A nanobody against a WXG100 family protein

The surface covered by this nanobody was mostly helical, with acidic side chains along one part and a stretch of nonpolar and small polar residues beside them. It belonged to a bacterial protein, a WXG100 family type VII secretion target. Every structure and binding effect described here was computed, not measured.

Target sequence: MALNPQQYAQLKAFRDLIATTMDRLGQAQSQAALSQTVGDIAPRWDDVDGDFANVLRDVGNSVWTMPFAQVRPTVSAIVGHLGQQLGEVDQELASG

Starting nanobody: EVQLVESGGGLVQAGGSLRLSCVASGITISTNYLAWYRQPPGNERDWVATIYREYISYADSVKGRFTVSRDNAKNTLYLQMNSLEPEDTATYYCWDYRNRIWGQGTLVTVSS

This is the structural model for those sequences.
Amino acid sequence: MALNPQQYAQLKAFRDLIATTMDRLGQAQSQAALSQTVGDIAPRWDDVDGDFANVLRDVGNSVWTMPFAQVRPTVSAIVGHLGQQLGEVDQELASG
Amino acid sequence: EVQLVESGGGLVQAGGSLRLSCVASGITISTNYLAWYRQPPGNERDWVATIYREYISYADSVKGRFTVSRDNAKNTLYLQMNSLEPEDTATYYCWDYRNRIWGQGTLVTVSS
Repeated sequence: MALNPQQYAQLKAFRDLIATTMDRLGQAQSQAALSQTVGDIAPRWDDVDGDFANVLRDVGNSVWTMPFAQVRPTVSAIVGHLGQQLGEVDQELASG
Repeated sequence: EVQLVESGGGLVQAGGSLRLSCVASGITISTNYLAWYRQPPGNERDWVATIYREYISYADSVKGRFTVSRDNAKNTLYLQMNSLEPEDTATYYCWDYRNRIWGQGTLVTVSS
């Protein structure tokens, strides 16, 4: 079923949020950078996927209880998960 | 209270298999970001795998040999370890990002 213009715009905005989140997380190379990135990005997910917003906060807060080197693979995993989601959204946008 | 309890560790020969369990209480595992970590003797804890919703990720060193799964009815996270190598020797821990809690760990020893 084809997307109407409003549905397309909403899906495009979601696509852009995913892409921005991936880019910002991928650039966070320290405890402080990750904490600030999460603080900036997680609120944007609150009305989109509140559970995921809380996951971002949980991961961002973990750097105060374990070394960043132990958290970094989880951040990379989150970026990978978002990449899968981005691919699904891009496919939907191309269909409509 | 939130608790994570690992079990299933033991001594196994290289090439063998083990299945680890992490029983969670005080949380619903399907809604939290959970991870398996391992700590080789004398080393830092290393990430092994994560699970969140349908998303599962593995460290390159275990990809293809280890599988994470869960049983929501038993509130239990599993780590199936196949084709074990001596380098897999470690204490294995599950970790809950929400509550920032570790289990006590379960020791896996892989002999050559």

Each candidate was compared with the parent sequence, meaning the best design up to that point.

The first candidate had glutamate in place of Arg100, in the binder's CDR3, and in silico its affinity fell sharply. Arginine had rested against the target's Thr65, whereas the variant found no reliable binding pose. Added negative charge may have been unwelcome near an acidic surface.

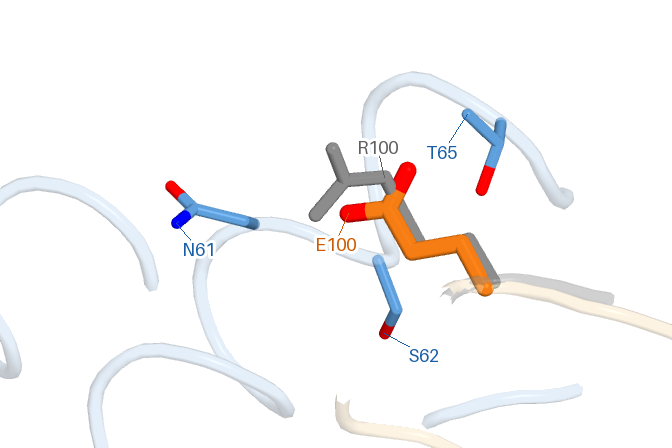
Glutamate in place of Arg100 is overlaid on the parent pose near target Asn61, Ser62 and Thr65, with the old side chain gray, the new one orange and target residues blue. Dashes in these pictures mark polar contacts in a single prediction; the text follows the consensus of the predictions, so the two can differ.

Glutamate in place of Tyr33, in CDR1, was a large predicted loss for binding. The tyrosine had lain against target Val55, Thr74, Ile78 and His81, and the edited binder could not be placed with confidence. Burying a charge in this largely nonpolar patch was probably costly.

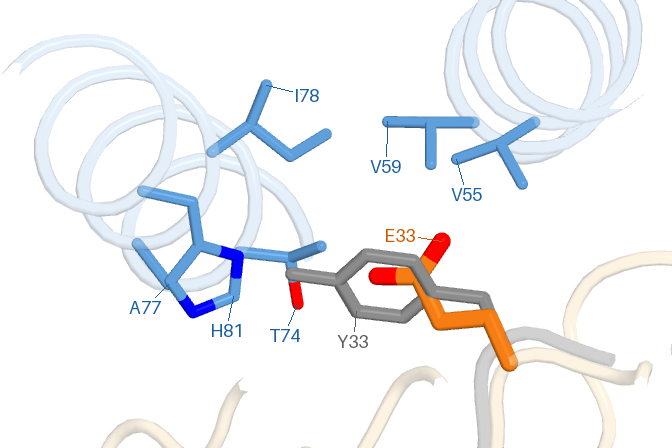
Glutamate in place of Tyr33 is overlaid on the parent pose near target Val55, Thr74, Ile78 and His81.

With arginine in place of Ser57, in CDR2, computed affinity declined steeply relative to the parent sequence. Serine had touched target Ala77 and hydrogen bonded to His81. No dependable pose emerged for the variant, perhaps because a long, charged side chain did not fit so close to the helix.

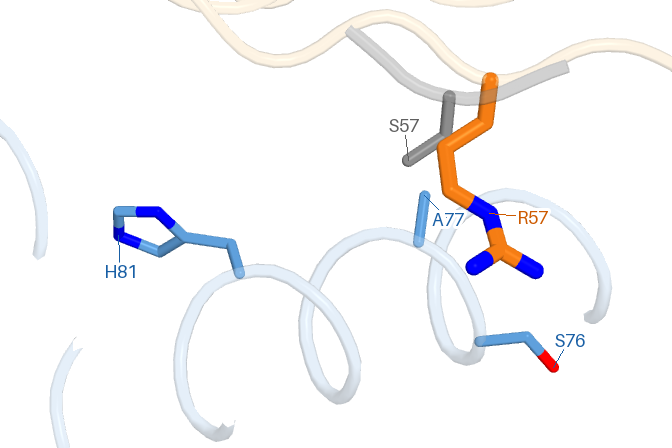
Arginine in place of Ser57 is shown with target Ser76, Ala77 and His81.

In the candidate with aspartate in place of Tyr97, in CDR3, the modelled interaction was greatly weakened. Tyrosine had covered target Asp58, Val59, Ser62 and Thr74, with a hydrogen bond to that threonine. The variant's pose was uncertain, but losing the ring and bringing an acid toward Asp58 were both plausible penalties.

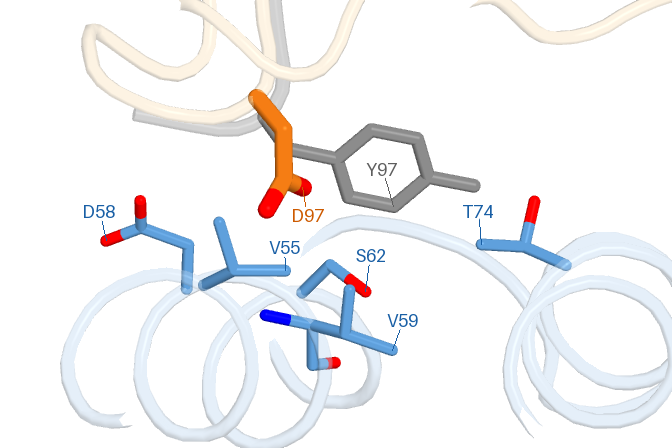
Aspartate in place of Tyr97 is overlaid on the parent pose near target Asp58, Val59, Ser62 and Thr74.

Introducing histidine in place of Tyr97 lowered predicted binding severely. No trustworthy arrangement replaced the tyrosine's packing and hydrogen bond, which suggested that a smaller, more polar ring was an inadequate substitute.

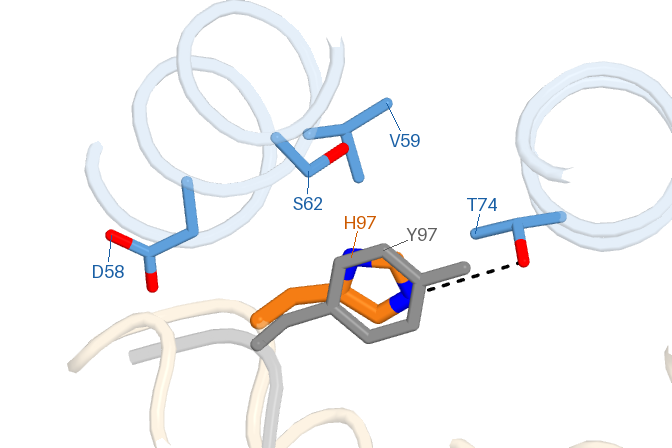
Histidine in place of Tyr97 is shown with target Asp58, Val59, Ser62 and Thr74.

With leucine in place of Tyr33, the binder was predicted to bind much more tightly, and this became the parent sequence. Leucine kept the contacts with target Val55 and Thr74 and gave up Ile78 and His81. Meanwhile, binder Thr50 gained a hydrogen bond to target Thr74 and packing against Ala77, and binder Tyr52 reached target His81. A compact hydrophobic residue seemed to let CDR2 settle against the helix.

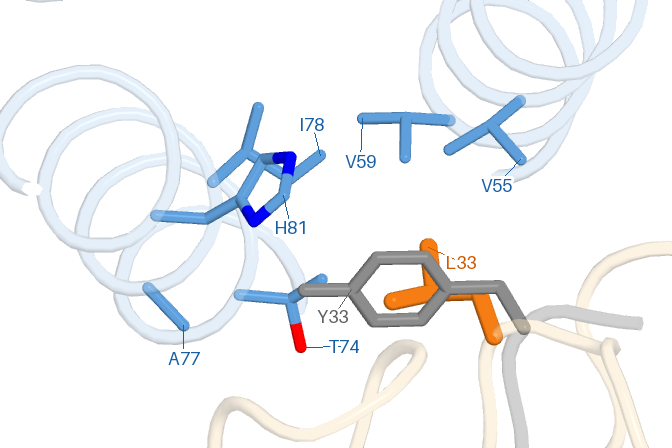
Leucine in place of Tyr33 is shown with target Val55, Thr74, Ile78 and His81.

In silico, glutamate in place of Arg98, in CDR3, lowered affinity. Arginine had formed a salt bridge with target Asp58, and the edit put two negative charges side by side. A new contact between binder Arg100 and target Asn61 evidently did not compensate.

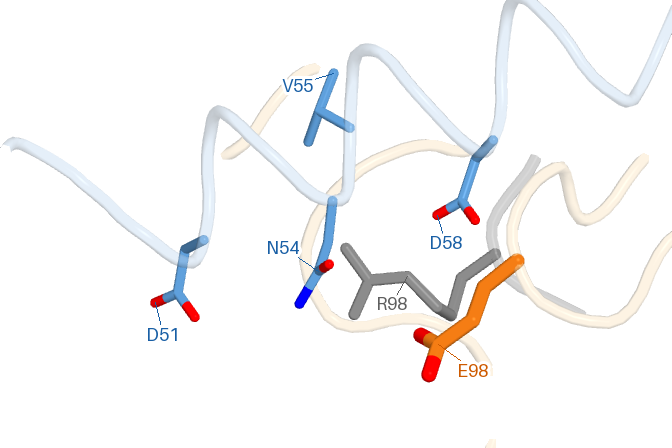
Glutamate in place of Arg98 is shown with target Asn54, Val55 and Asp58.

Isoleucine in place of Tyr55, in CDR2, was a loss for modelled binding. The tyrosine had spread across target Ala77, Gly80, His81 and Gln84, while isoleucine reached only His81. Binder Thr50 also lost its packing against target Ala77. Alanine and glycine leave a flat stretch on a helix, which a broad ring probably covered better than a branched side chain.

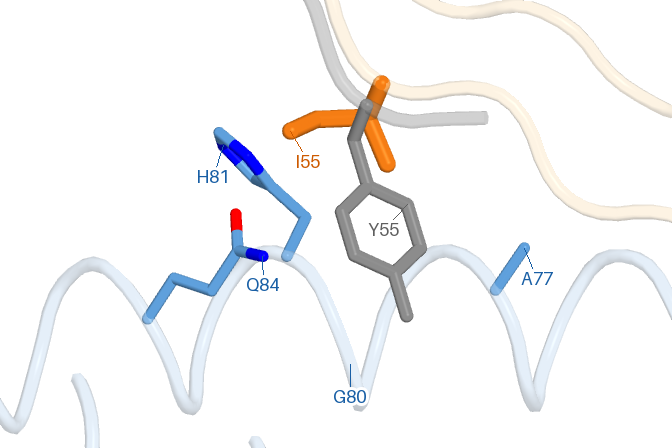
Isoleucine in place of Tyr55 is shown with target Ala77, Gly80, His81 and Gln84.

When glutamate in place of Arg100 was tried with binder Leu33 present, computed affinity declined relative to the parent sequence. Arginine had only grazed target Asn61, and glutamate merely brushed Asn61, Ser62 and Thr65. These contacts did not explain the loss, although longer-range repulsion from the target's acids might have.

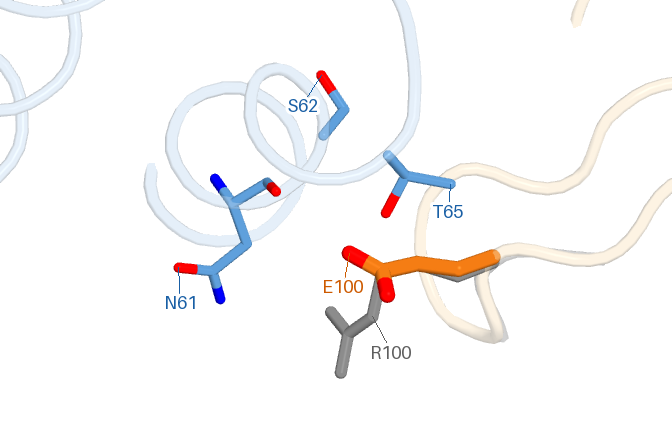
Glutamate in place of Arg100 is shown with target Asn61, Ser62 and Thr65.

In the candidate with arginine in place of Tyr97, the predicted interaction was much weaker. The ring's contacts with target Asp58, Val59, Ser62 and Thr74 gave way to an unresolved pose. A charge complementary to Asp58 apparently could not stand in for the ring's shape.

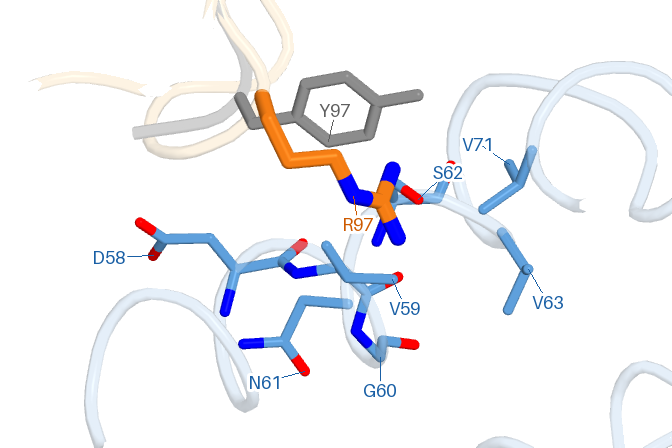
Arginine in place of Tyr97 is overlaid on the parent pose near target Asp58, Val59 and Ser62.

Introducing valine in place of Tyr52, in CDR2, raised predicted binding, and the edit joined Leu33 in the parent sequence. Tyrosine had touched target Phe52, Val55 and His81, whereas valine sat against Ala77, Ile78 and His81. Elsewhere, binder Leu33 gained target Val59, binder Tyr37 gained target Met66, and binder Arg53 gained target Phe52. Here too, a smaller nonpolar side chain seemed to improve the fit of other residues.

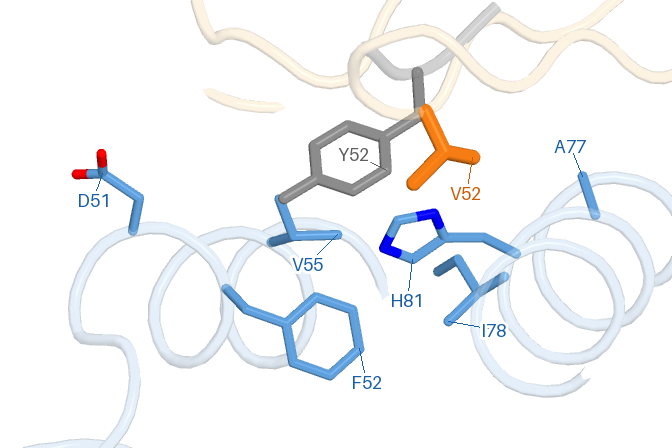
Valine in place of Tyr52 is shown with target Phe52, Val55, Ala77, Ile78 and His81.

With arginine in place of Tyr97 in this new parent sequence, the binder was predicted to bind far less tightly. Arginine formed a salt bridge and a backbone hydrogen bond with target Asp58 and lay against Asn61 and Ser62, but lacked the ring's contacts with Val59 and Thr74. The binder shifted, and its Leu33 left target Val55 and Thr74. An attractive local interaction thus appeared to be outweighed by lost packing.

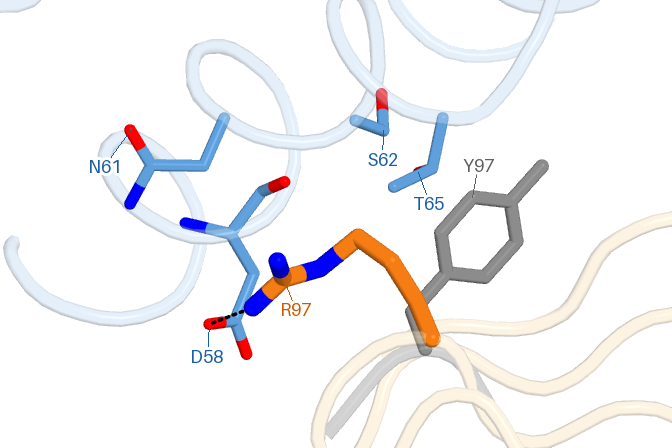
Arginine in place of Tyr97 is shown near target Asp58, Asn61 and Ser62, with the parent overlaid on the new pose.

In silico, histidine in place of Arg100 left affinity about the same, and the edit was not kept. Arginine had skimmed target Asn61 and Thr65, while histidine packed against Asn61. Closer contact at this peripheral position seemed to be worth little.

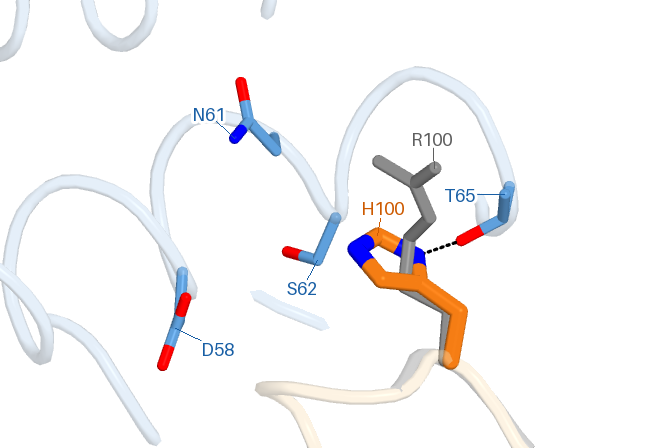
Histidine in place of Arg100 is shown with target Asn61, Ser62 and Thr65.

Asparagine in place of Tyr97 was a predicted loss for binding. It kept contact with target Ser62 and hydrogen bonded to Thr65, but gave up Asp58, Val59 and Thr74. As the binder moved, its framework gained contacts with target Gln70 while its Leu33 lost target Val55 and Thr74. The new contacts probably did not repay the lost packing.

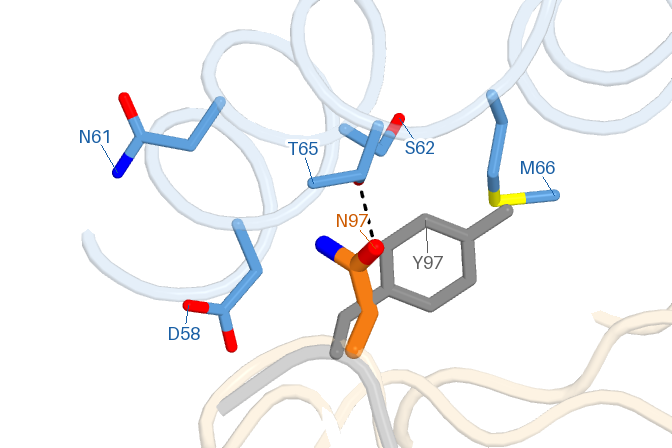
Asparagine in place of Tyr97 is shown near target Asp58, Ser62 and Thr65, with the parent overlaid on the new pose.

With serine in place of Tyr97, computed affinity dropped far below that of the parent sequence. Serine scarcely reached target Asp58 and Ser62, where the ring had made full contact. The pose again changed, separating binder Leu33 from target Val55 and Thr74, and binder Tyr37 from target Met66. The ring seemed to help position the whole nanobody.

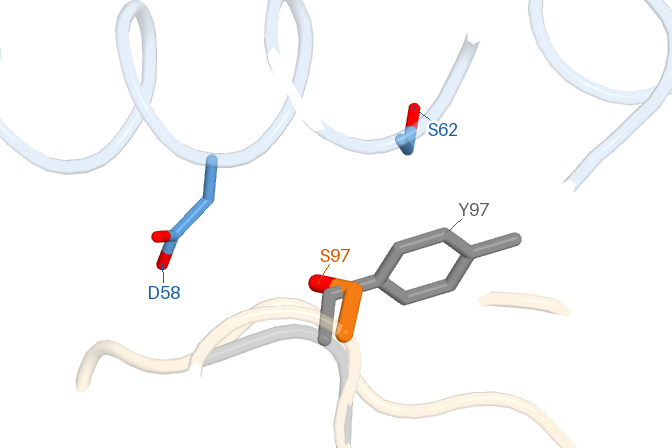
Serine in place of Tyr97 is shown near target Asp58 and Ser62, with the parent overlaid on the new pose.

In the candidate with methionine in place of Leu33, the modelled interaction was greatly weakened. Leucine had nestled against target Val55, Val59 and Thr74, while methionine met Asp58, Val59 and Ser62 in a displaced pose. The binder's framework residues Tyr37 and Arg45 lost their hydrogen bonds to target Gln70. Hydrophobicity alone was apparently insufficient, and leucine's shorter, branched shape probably mattered.

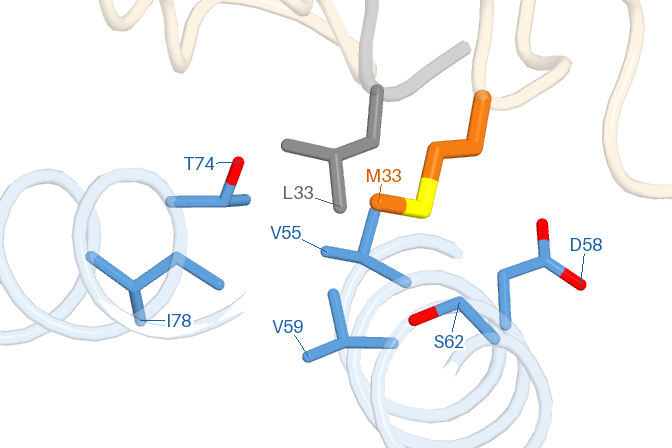
Methionine in place of Leu33 is shown with target Val55, Asp58, Val59, Ser62 and Thr74.

Introducing phenylalanine in place of Tyr97 left predicted binding essentially intact, and the parent sequence was retained. The ring still covered target Asp58, Val59, Ser62 and Thr74, without the hydrogen bond. Binder Arg100 gained target Asn61, and binder Tyr37 lost target Met66. The comparison suggested that tyrosine's ring mattered much more than its hydroxyl.

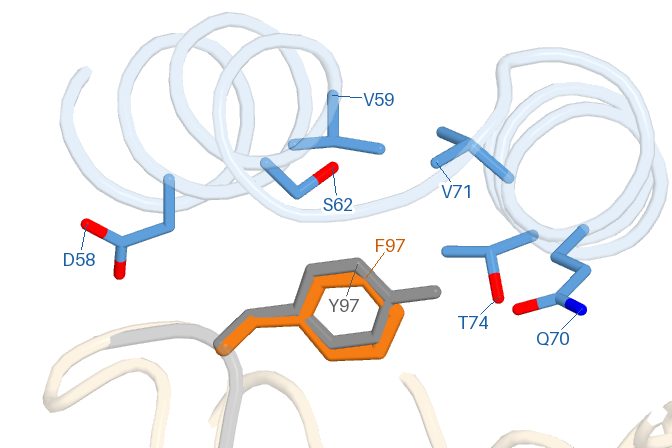
Phenylalanine in place of Tyr97 is shown with target Asp58, Val59, Ser62 and Thr74.

The best design overall carried leucine in place of Tyr33 and valine in place of Tyr52. Its interface was modelled with confidence, and its predicted binding was far better than that of the starting nanobody.

Final sequence: EVQLVESGGGLVQAGGSLRLSCVASGITISTNLLAWYRQPPGNERDWVATIVREYISYADSVKGRFTVSRDNAKNTLYLQMNSLEPEDTATYYCWDYRNRIWGQGTLVTVSS

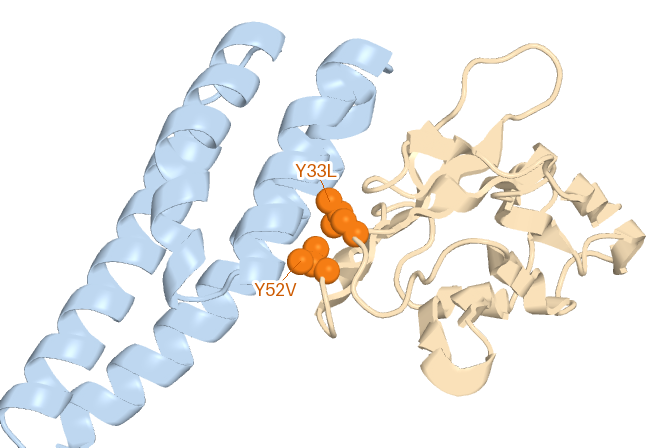
The final complex is shown with the target pale blue, the binder pale orange, and the binder's Leu33 and Val52 side chains as orange spheres.

Taken together, the predictions favored compact, branched hydrophobic residues at binder positions 33 and 52: leucine against target Val55, Val59 and Thr74, and valine against target Ala77, Ile78 and His81. They favored broad rings elsewhere, with tyrosine or phenylalanine at binder position 97 and tyrosine at 55. They also favored keeping binder Arg98 opposite target Asp58, and the small binder Ser57 beside target Ala77. The salt bridge from binder Arg53 to target Asp49 and the framework contacts with target Met66, Gln70 and Pro73 were part of the final interface, although no edit tested them directly.

The predictions disfavored acidic residues at binder positions 33, 97, 98 and 100, although position 100 tolerated histidine. They also argued against methionine or tyrosine at 33, isoleucine at 55, arginine at 57, and any polar or charged substitute tried for the ring at 97, even one that made a new salt bridge.